# Varying a minibinder against a fowlpox virus phosphatase

The target was the probable dual specificity protein phosphatase H1 homolog from Fowlpox virus.

Target sequence: MDEKQLYKHIITKSTNTCVKFTPRDITKITDYVYLGNYRNVIELPNKTFFKYIVNVSMLKYKLKRTDITVLHFPLEDNDTVSISKHIDAVTYVLKKCESLKIPVLVHCMAGINRSSAMIMGYLMEIRDKNIPFVIYFLYIYHELKYIRGAFIENKSFLNQIIDKYI

Starting design, an 86-residue minibinder: QSEAEITENYLRQQYRFFQDPAFMRRLARLFRGIDEEFIRDFFEILFDIFIDFQAHDLGDNPLFSREELRRFFRDVRDELIELVRQ

A model of the two together, with the target as the first chain:
Amino acid sequence: MDEKQLYKHIITKSTNTCVKFTPRDITKITDYVYLGNYRNVIELPNKTFFKYIVNVSMLKYKLKRTDITVLHFPLEDNDTVSISKHIDAVTYVLKKCESLKIPVLVHCMAGINRSSAMIMGYLMEIRDKNIPFVIYFLYIYHELKYIRGAFIENKSFLNQIIDKYI
Amino acid sequence: QSEAEITENYLRQQYRFFQDPAFMRRLARLFRGIDEEFIRDFFEILFDIFIDFQAHDLGDNPLFSREELRRFFRDVRDELIELVRQ
């Protein structure tokens, strides 16, 4: 067993946790990047902070409003789909939004697996690399699960993120 | 390198990180605005990982007693909370 296998074992054991509740509200990730579900999108008020929406669900929709741009990156929530390319595409958008100070909401249907995986990938990309990978990964996972009740419960997605950034 | 040696090196490294004031200040920036109850829960998770890891890979030859680790992670947690409050 090498060092990377050791780190993956630690993370896998520590993240083998139960769903406590399902997320209902939008969660602030950074000053401009936010995480939510589809209900959060349809309930947005007429005057809203968000200028962009990143939709990573399979549901294609069109909002009856001109003040928000929706970018659709359809992603299936199963154990077989590869997510690395979706992480790269969404991270590019989120980095642009952050640098241009454009508020963006990232969502899927439930706000548990697909959008959460995109957020985790983004946070791994921008992390302070002076903090050890295992400590930072566990901090993000457990903090967002504490807030949201469920976070990246798809084990295939979690493993793919570990493998991508370890 | 044996599994026990790899594990021992990792545990010693983690112990040293938390003793470094520069690292602790870096953690405090990460935890800014975070609920103190979560900080307490997070250090319980780190304590449990350390205990499990030591027991599984080092067996009868742990680097630290359970009491030493509990005191260590409690002290680190309390220092972090104080740094975050500043």

All structures and outcomes described here were predicted by computer and assessed at the binding interface, rather than measured.

Trial 1. The substitutions T7->A, in the binder's first helix, and D57->F, in its third, came together. Both old residues only grazed the target's L6. The pair was predicted to favor binding, and this variant became the working design. A7 stayed at the fringe of L6, whereas F57 lay against target residues M1, L6 and H9. An aromatic ring probably suited this largely nonpolar patch better than a carboxylate, though neither substitution was tested alone.

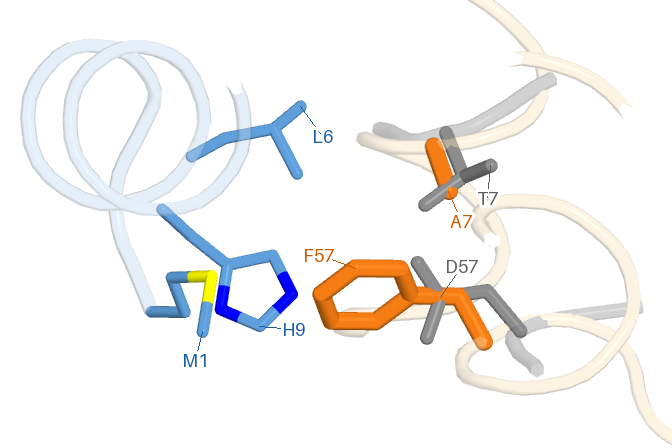
D57->F and T7->A near target residues M1, L6 and H9, with old side chains in gray, new ones in orange and the target's residues in blue. The close-ups each come from a single predicted structure, whose polar contacts are dashed; a bond that most other predictions lack is treated as absent in the text.

Trial 2. D52->W replaced a third-helix aspartate that rested against the target's K13. The predicted consequence was stronger binding, and the substitution was kept. W52 touched both K13 and H9 of the target, while the binder's F57 gave up its contact with H9. The broad indole ring likely covered the histidine and the hydrocarbon stem of the lysine in a way that a short acid could not.

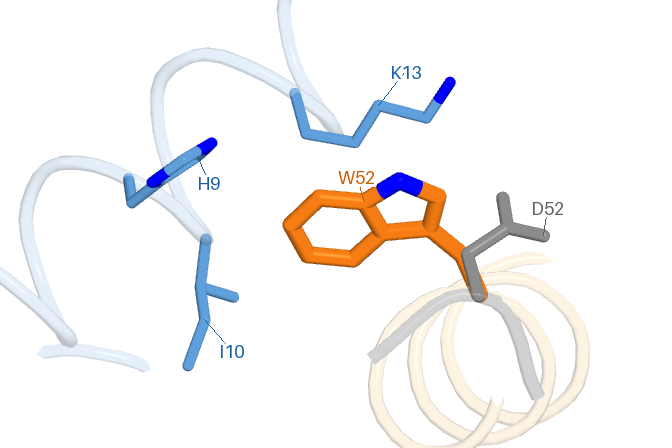
D52->W beside the target's H9, I10 and K13.

Trial 3. F17->L changed a first-helix residue that leaned on the target's P132. With leucine there, the binder was expected to attach more firmly, so L17 joined the working design. It met the same proline. The smaller, branched side chain may have fitted more comfortably, but the contacts alone did not explain the gain.

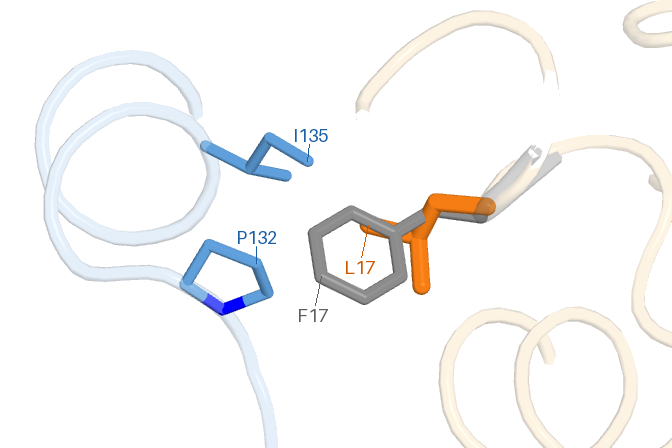
F17->L with the target's P132 and I135.

Trial 4. D35->P was paired with W52->D. In a binder loop, D35 had touched and hydrogen-bonded to the target's Y146, while W52 in the working design lay across target residues H9, I10 and K13. The mutant was classed as greatly reducing predicted affinity and was dropped. P35 made no lasting contact with the target, and D52 formed a salt bridge with K13 but reached neither H9 nor I10. Losing the hydrogen bond and losing the ring could both have contributed.

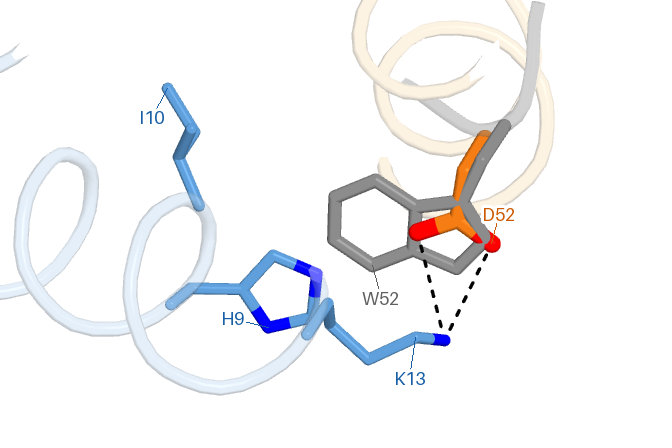
W52->D next to the target's H9, I10 and K13.

Trial 5. W52->E alone replaced the tryptophan spanning the target's H9, I10 and K13. Its computed effect on binding was strongly unfavorable, and W52 stayed. The glutamate hydrogen-bonded to H9 and lay against K13, and elsewhere the binder's Y10 lost touch with the target's L6. A new hydrogen bond was apparently a poor trade for a large ring, perhaps because a charged group must shed water to enter an interface.

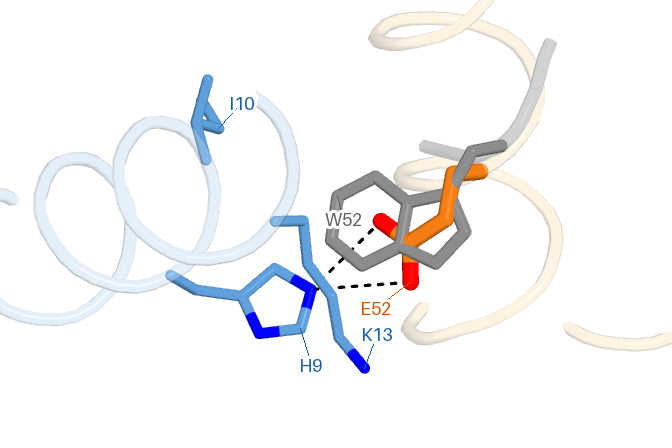
W52->E with target residues H9, I10 and K13.

Trial 6. Y10->V altered a first-helix tyrosine nestled against the target's L6, Y7 and I10. Modelled binding weakened as a result, and the substitution was set aside. V10 touched the target's E3 and Y7 but not L6 or I10. Valine was probably too short to span the patch, and a new hydrogen bond from the binder's Q14 to the target's Y7 did not make up the difference.

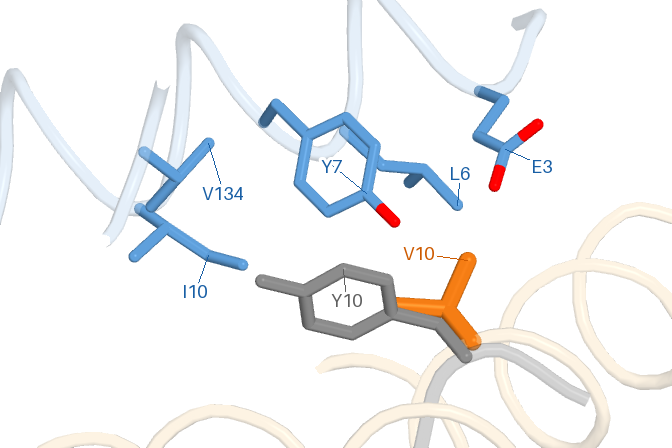
Y10->V among the target's E3, L6, Y7, I10 and V134.

Trial 7. L30->F, in the second helix, came with I34->T in the following loop. L30 had contacted the target's I131, Y136 and Y139, with a backbone hydrogen bond to Y139, and I34 had rested on Y139 and E143. Carrying both substitutions, the binder was predicted to hold on about as firmly as before, and the working design was unchanged. F30 kept the same neighbors without the backbone bond, while T34 traded the isoleucine's packing for a hydrogen bond to Y139. Gains and losses may have cancelled.

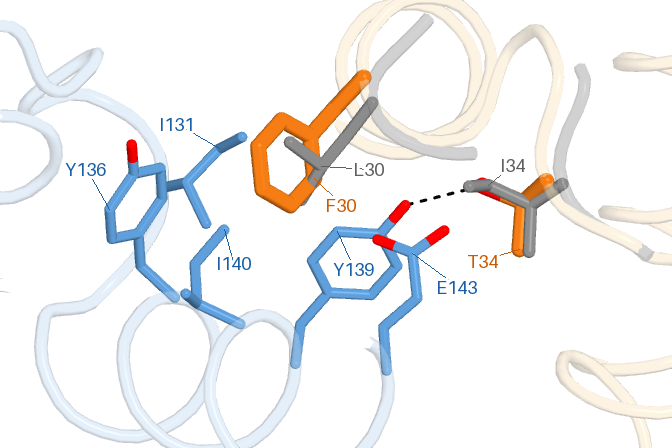
L30->F and I34->T with the target's I131, Y136, Y139, I140 and E143.

Trial 8. Y10->L put leucine in place of the tyrosine that covered the target's L6, Y7 and I10. The prediction classed this mutant as affinity-reducing, so Y10 remained. L10 reached the target's E3, L6 and Y7 but, like valine, missed I10. Together, the two variants suggested that being hydrophobic was not enough here, and that the length and flat face of tyrosine mattered.

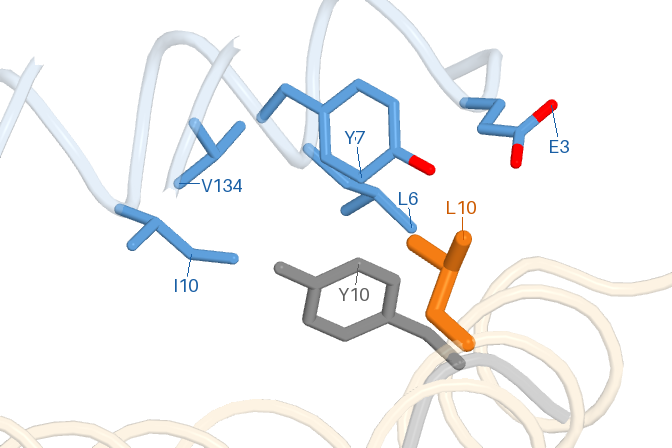
Y10->L among the target's E3, L6, Y7, I10 and V134.

Trial 9. Q13->H changed a first-helix residue with no consistent contact with the target. It had essentially no effect on predicted binding and was not adopted. Histidine found no stable partner either, which probably explained why the exchange mattered so little.

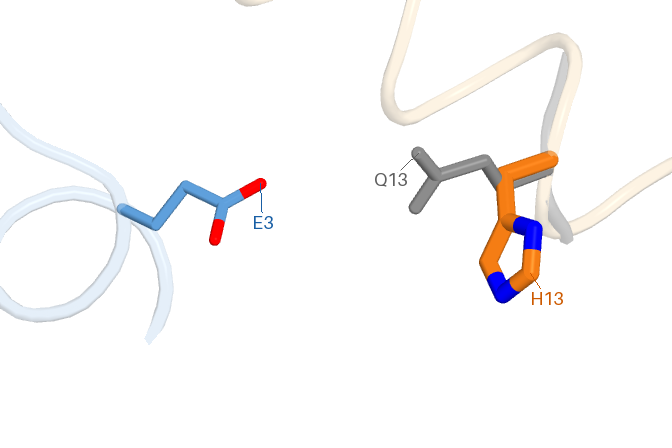
Q13->H with the target's E3.

Trial 10. I45->L swapped a third-helix isoleucine, which sat against the target's H142, for its isomer. The computed consequence was weaker binding, and I45 was retained. Leucine still touched H142, but among other shifts the binder's R26 no longer lay against the target's D128 and I131. Moving the side chain's branch point may have nudged how the binder sat, although the local contact offered no explanation.

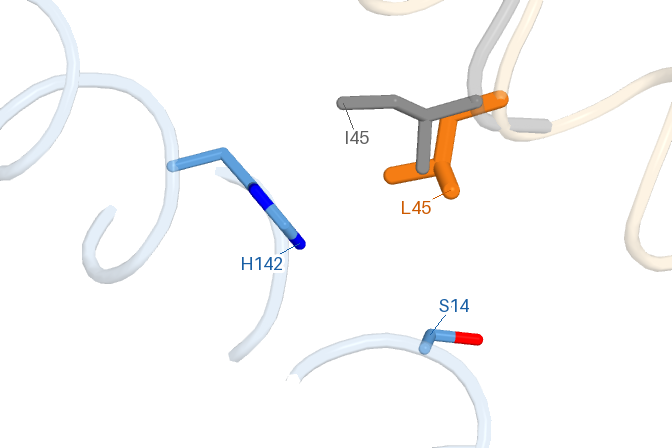
I45->L near the target's S14 and H142.

Trial 11. I34->R replaced the loop isoleucine lying on the target's Y139 and E143. With arginine, the binder was expected to attach less firmly, and the variant was dropped. R34 hydrogen-bonded to Y139 and formed a salt bridge with E143 while resting against it. These polar contacts likely failed to repay the cost of dehydrating and immobilizing a long, charged side chain.

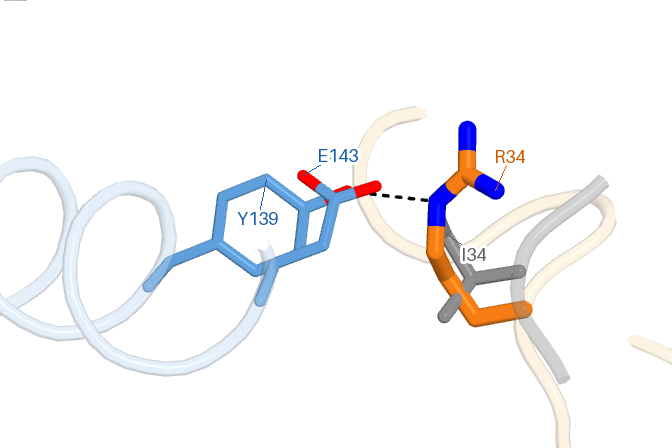
I34->R beside the target's Y139 and E143.

Trial 12. I34->P and W52->Y were combined. The isoleucine had touched the target's Y139 and E143, and the tryptophan its H9, I10 and K13. This mutant was classed as lowering modelled affinity, and neither substitution was kept. P34 retained both neighbors, but the binder's adjacent D35 lost its hydrogen bond to the target's Y146. Y52 touched H9 and K13 and hydrogen-bonded to H9, without reaching I10. A stiffer loop, a smaller ring or both could have been responsible.

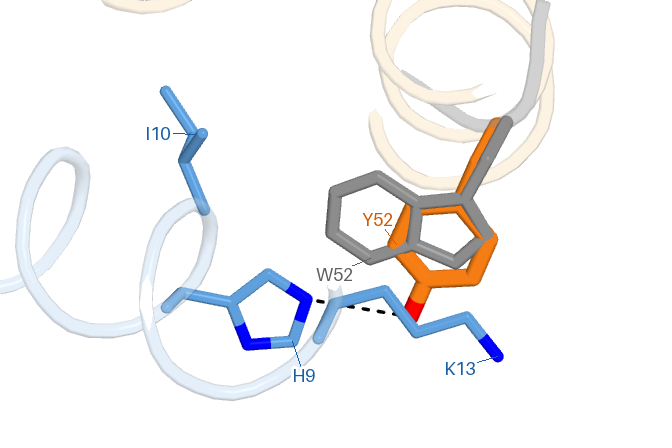
W52->Y with the target's H9, I10 and K13.

Trial 13. F23->V, in the second helix, accompanied W52->D. F23 had pressed against the target's P132, and W52 against its H9, I10 and K13. The combination was predicted to be very unfavorable for binding and was discarded. V23 only brushed the target's N130 and P132, and D52 was confined to K13, with which it formed a salt bridge. Every replacement of W52 by an acid had now come with a large setback, so the lost ring was a likely cause, while the valine's share was unknown.

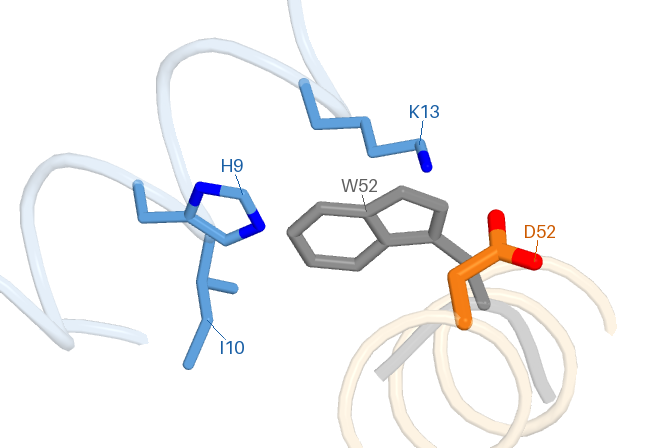
W52->D alongside target residues H9, I10 and K13.

Trial 14. F53->V changed a third-helix phenylalanine in contact with the target's L6 and I10. The result was stronger predicted binding, and V53 entered the working design. Valine kept only the I10 contact, and the binder's H56 lost touch with the target's H9. However, the binder's I6 now met the target's M1 and D2, and its I49 met I10. Removing bulk may have let the helices settle more snugly. The I49 contact alone was unlikely to be the reason, since it also appeared in several poorer variants.

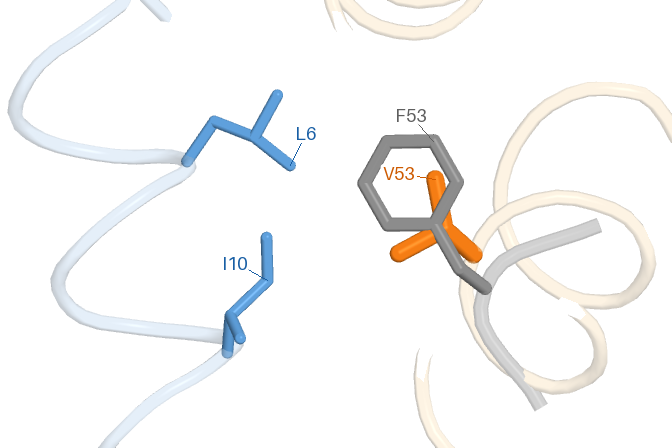
F53->V next to the target's L6 and I10.

Trial 15. E3->I replaced a glutamate near the start of the binder's first helix, where it touched the target's M1. Carrying isoleucine, the binder was predicted to attach with about equal firmness, so the glutamate stayed. I3 also touched M1, while the binder's I6 lost that contact and its I49 lost one with the target's S14. This position seemed to accept either a charged or a nonpolar side chain.

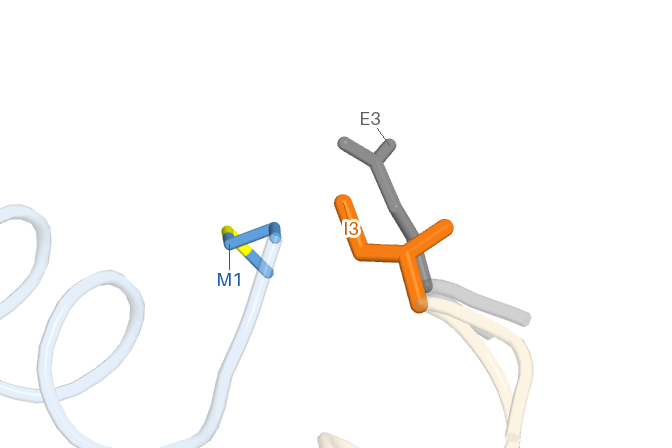
E3->I beside the target's M1.

The best design overall came from trial 14. It carried T7->A, F17->L, D52->W, F53->V and D57->F, ranked far above the start in predicted binding, and had a confidently modelled interface.

Final sequence: QSEAEIAENYLRQQYRLFQDPAFMRRLARLFRGIDEEFIRDFFEILFDIFIWVQAHFLGDNPLFSREELRRFFRDVRDELIELVRQ

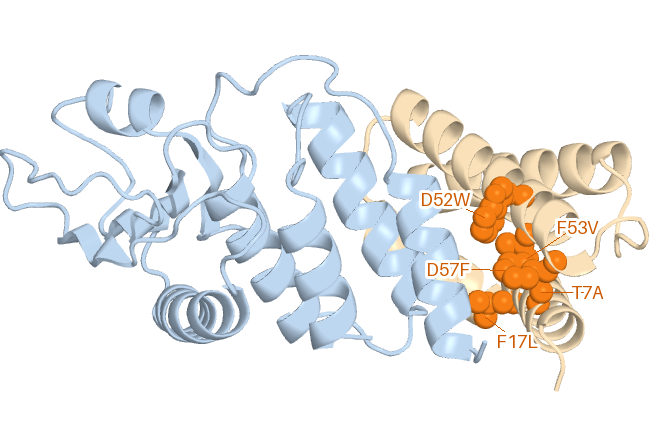
The whole final complex, with the target in pale blue, the binder in pale orange and the side chains that differ from the start as orange spheres.

What did this target want from a binder? Along the target's M1, L6, Y7, H9, I10 and K13, the predictions favored broad aromatic side chains: tryptophan at binder position 52, tyrosine at 10 and probably phenylalanine at 57. Bigger was not always better, since valine was preferred to phenylalanine at 53, as was leucine at 17, opposite the target's P132.

On the target's stretch from D128 to Y146, the modelled interface rested on the binder's nonpolar F23, L30, F31, I34, F38, F42 and I45, flanked by a salt bridge from R26 and a hydrogen bond from D35. Of these, only I34 and I45 were varied alone, and isoleucine was favored both times.

The predictions argued most strongly against an acid at binder position 52, and also against valine or leucine at 10, arginine at 34 and leucine at 45. Prolines at 34 or 35 and valine at 23 were suspect but never isolated. Overall, they favored well-fitted packing over hydrogen bonds or salt bridges gained at its expense.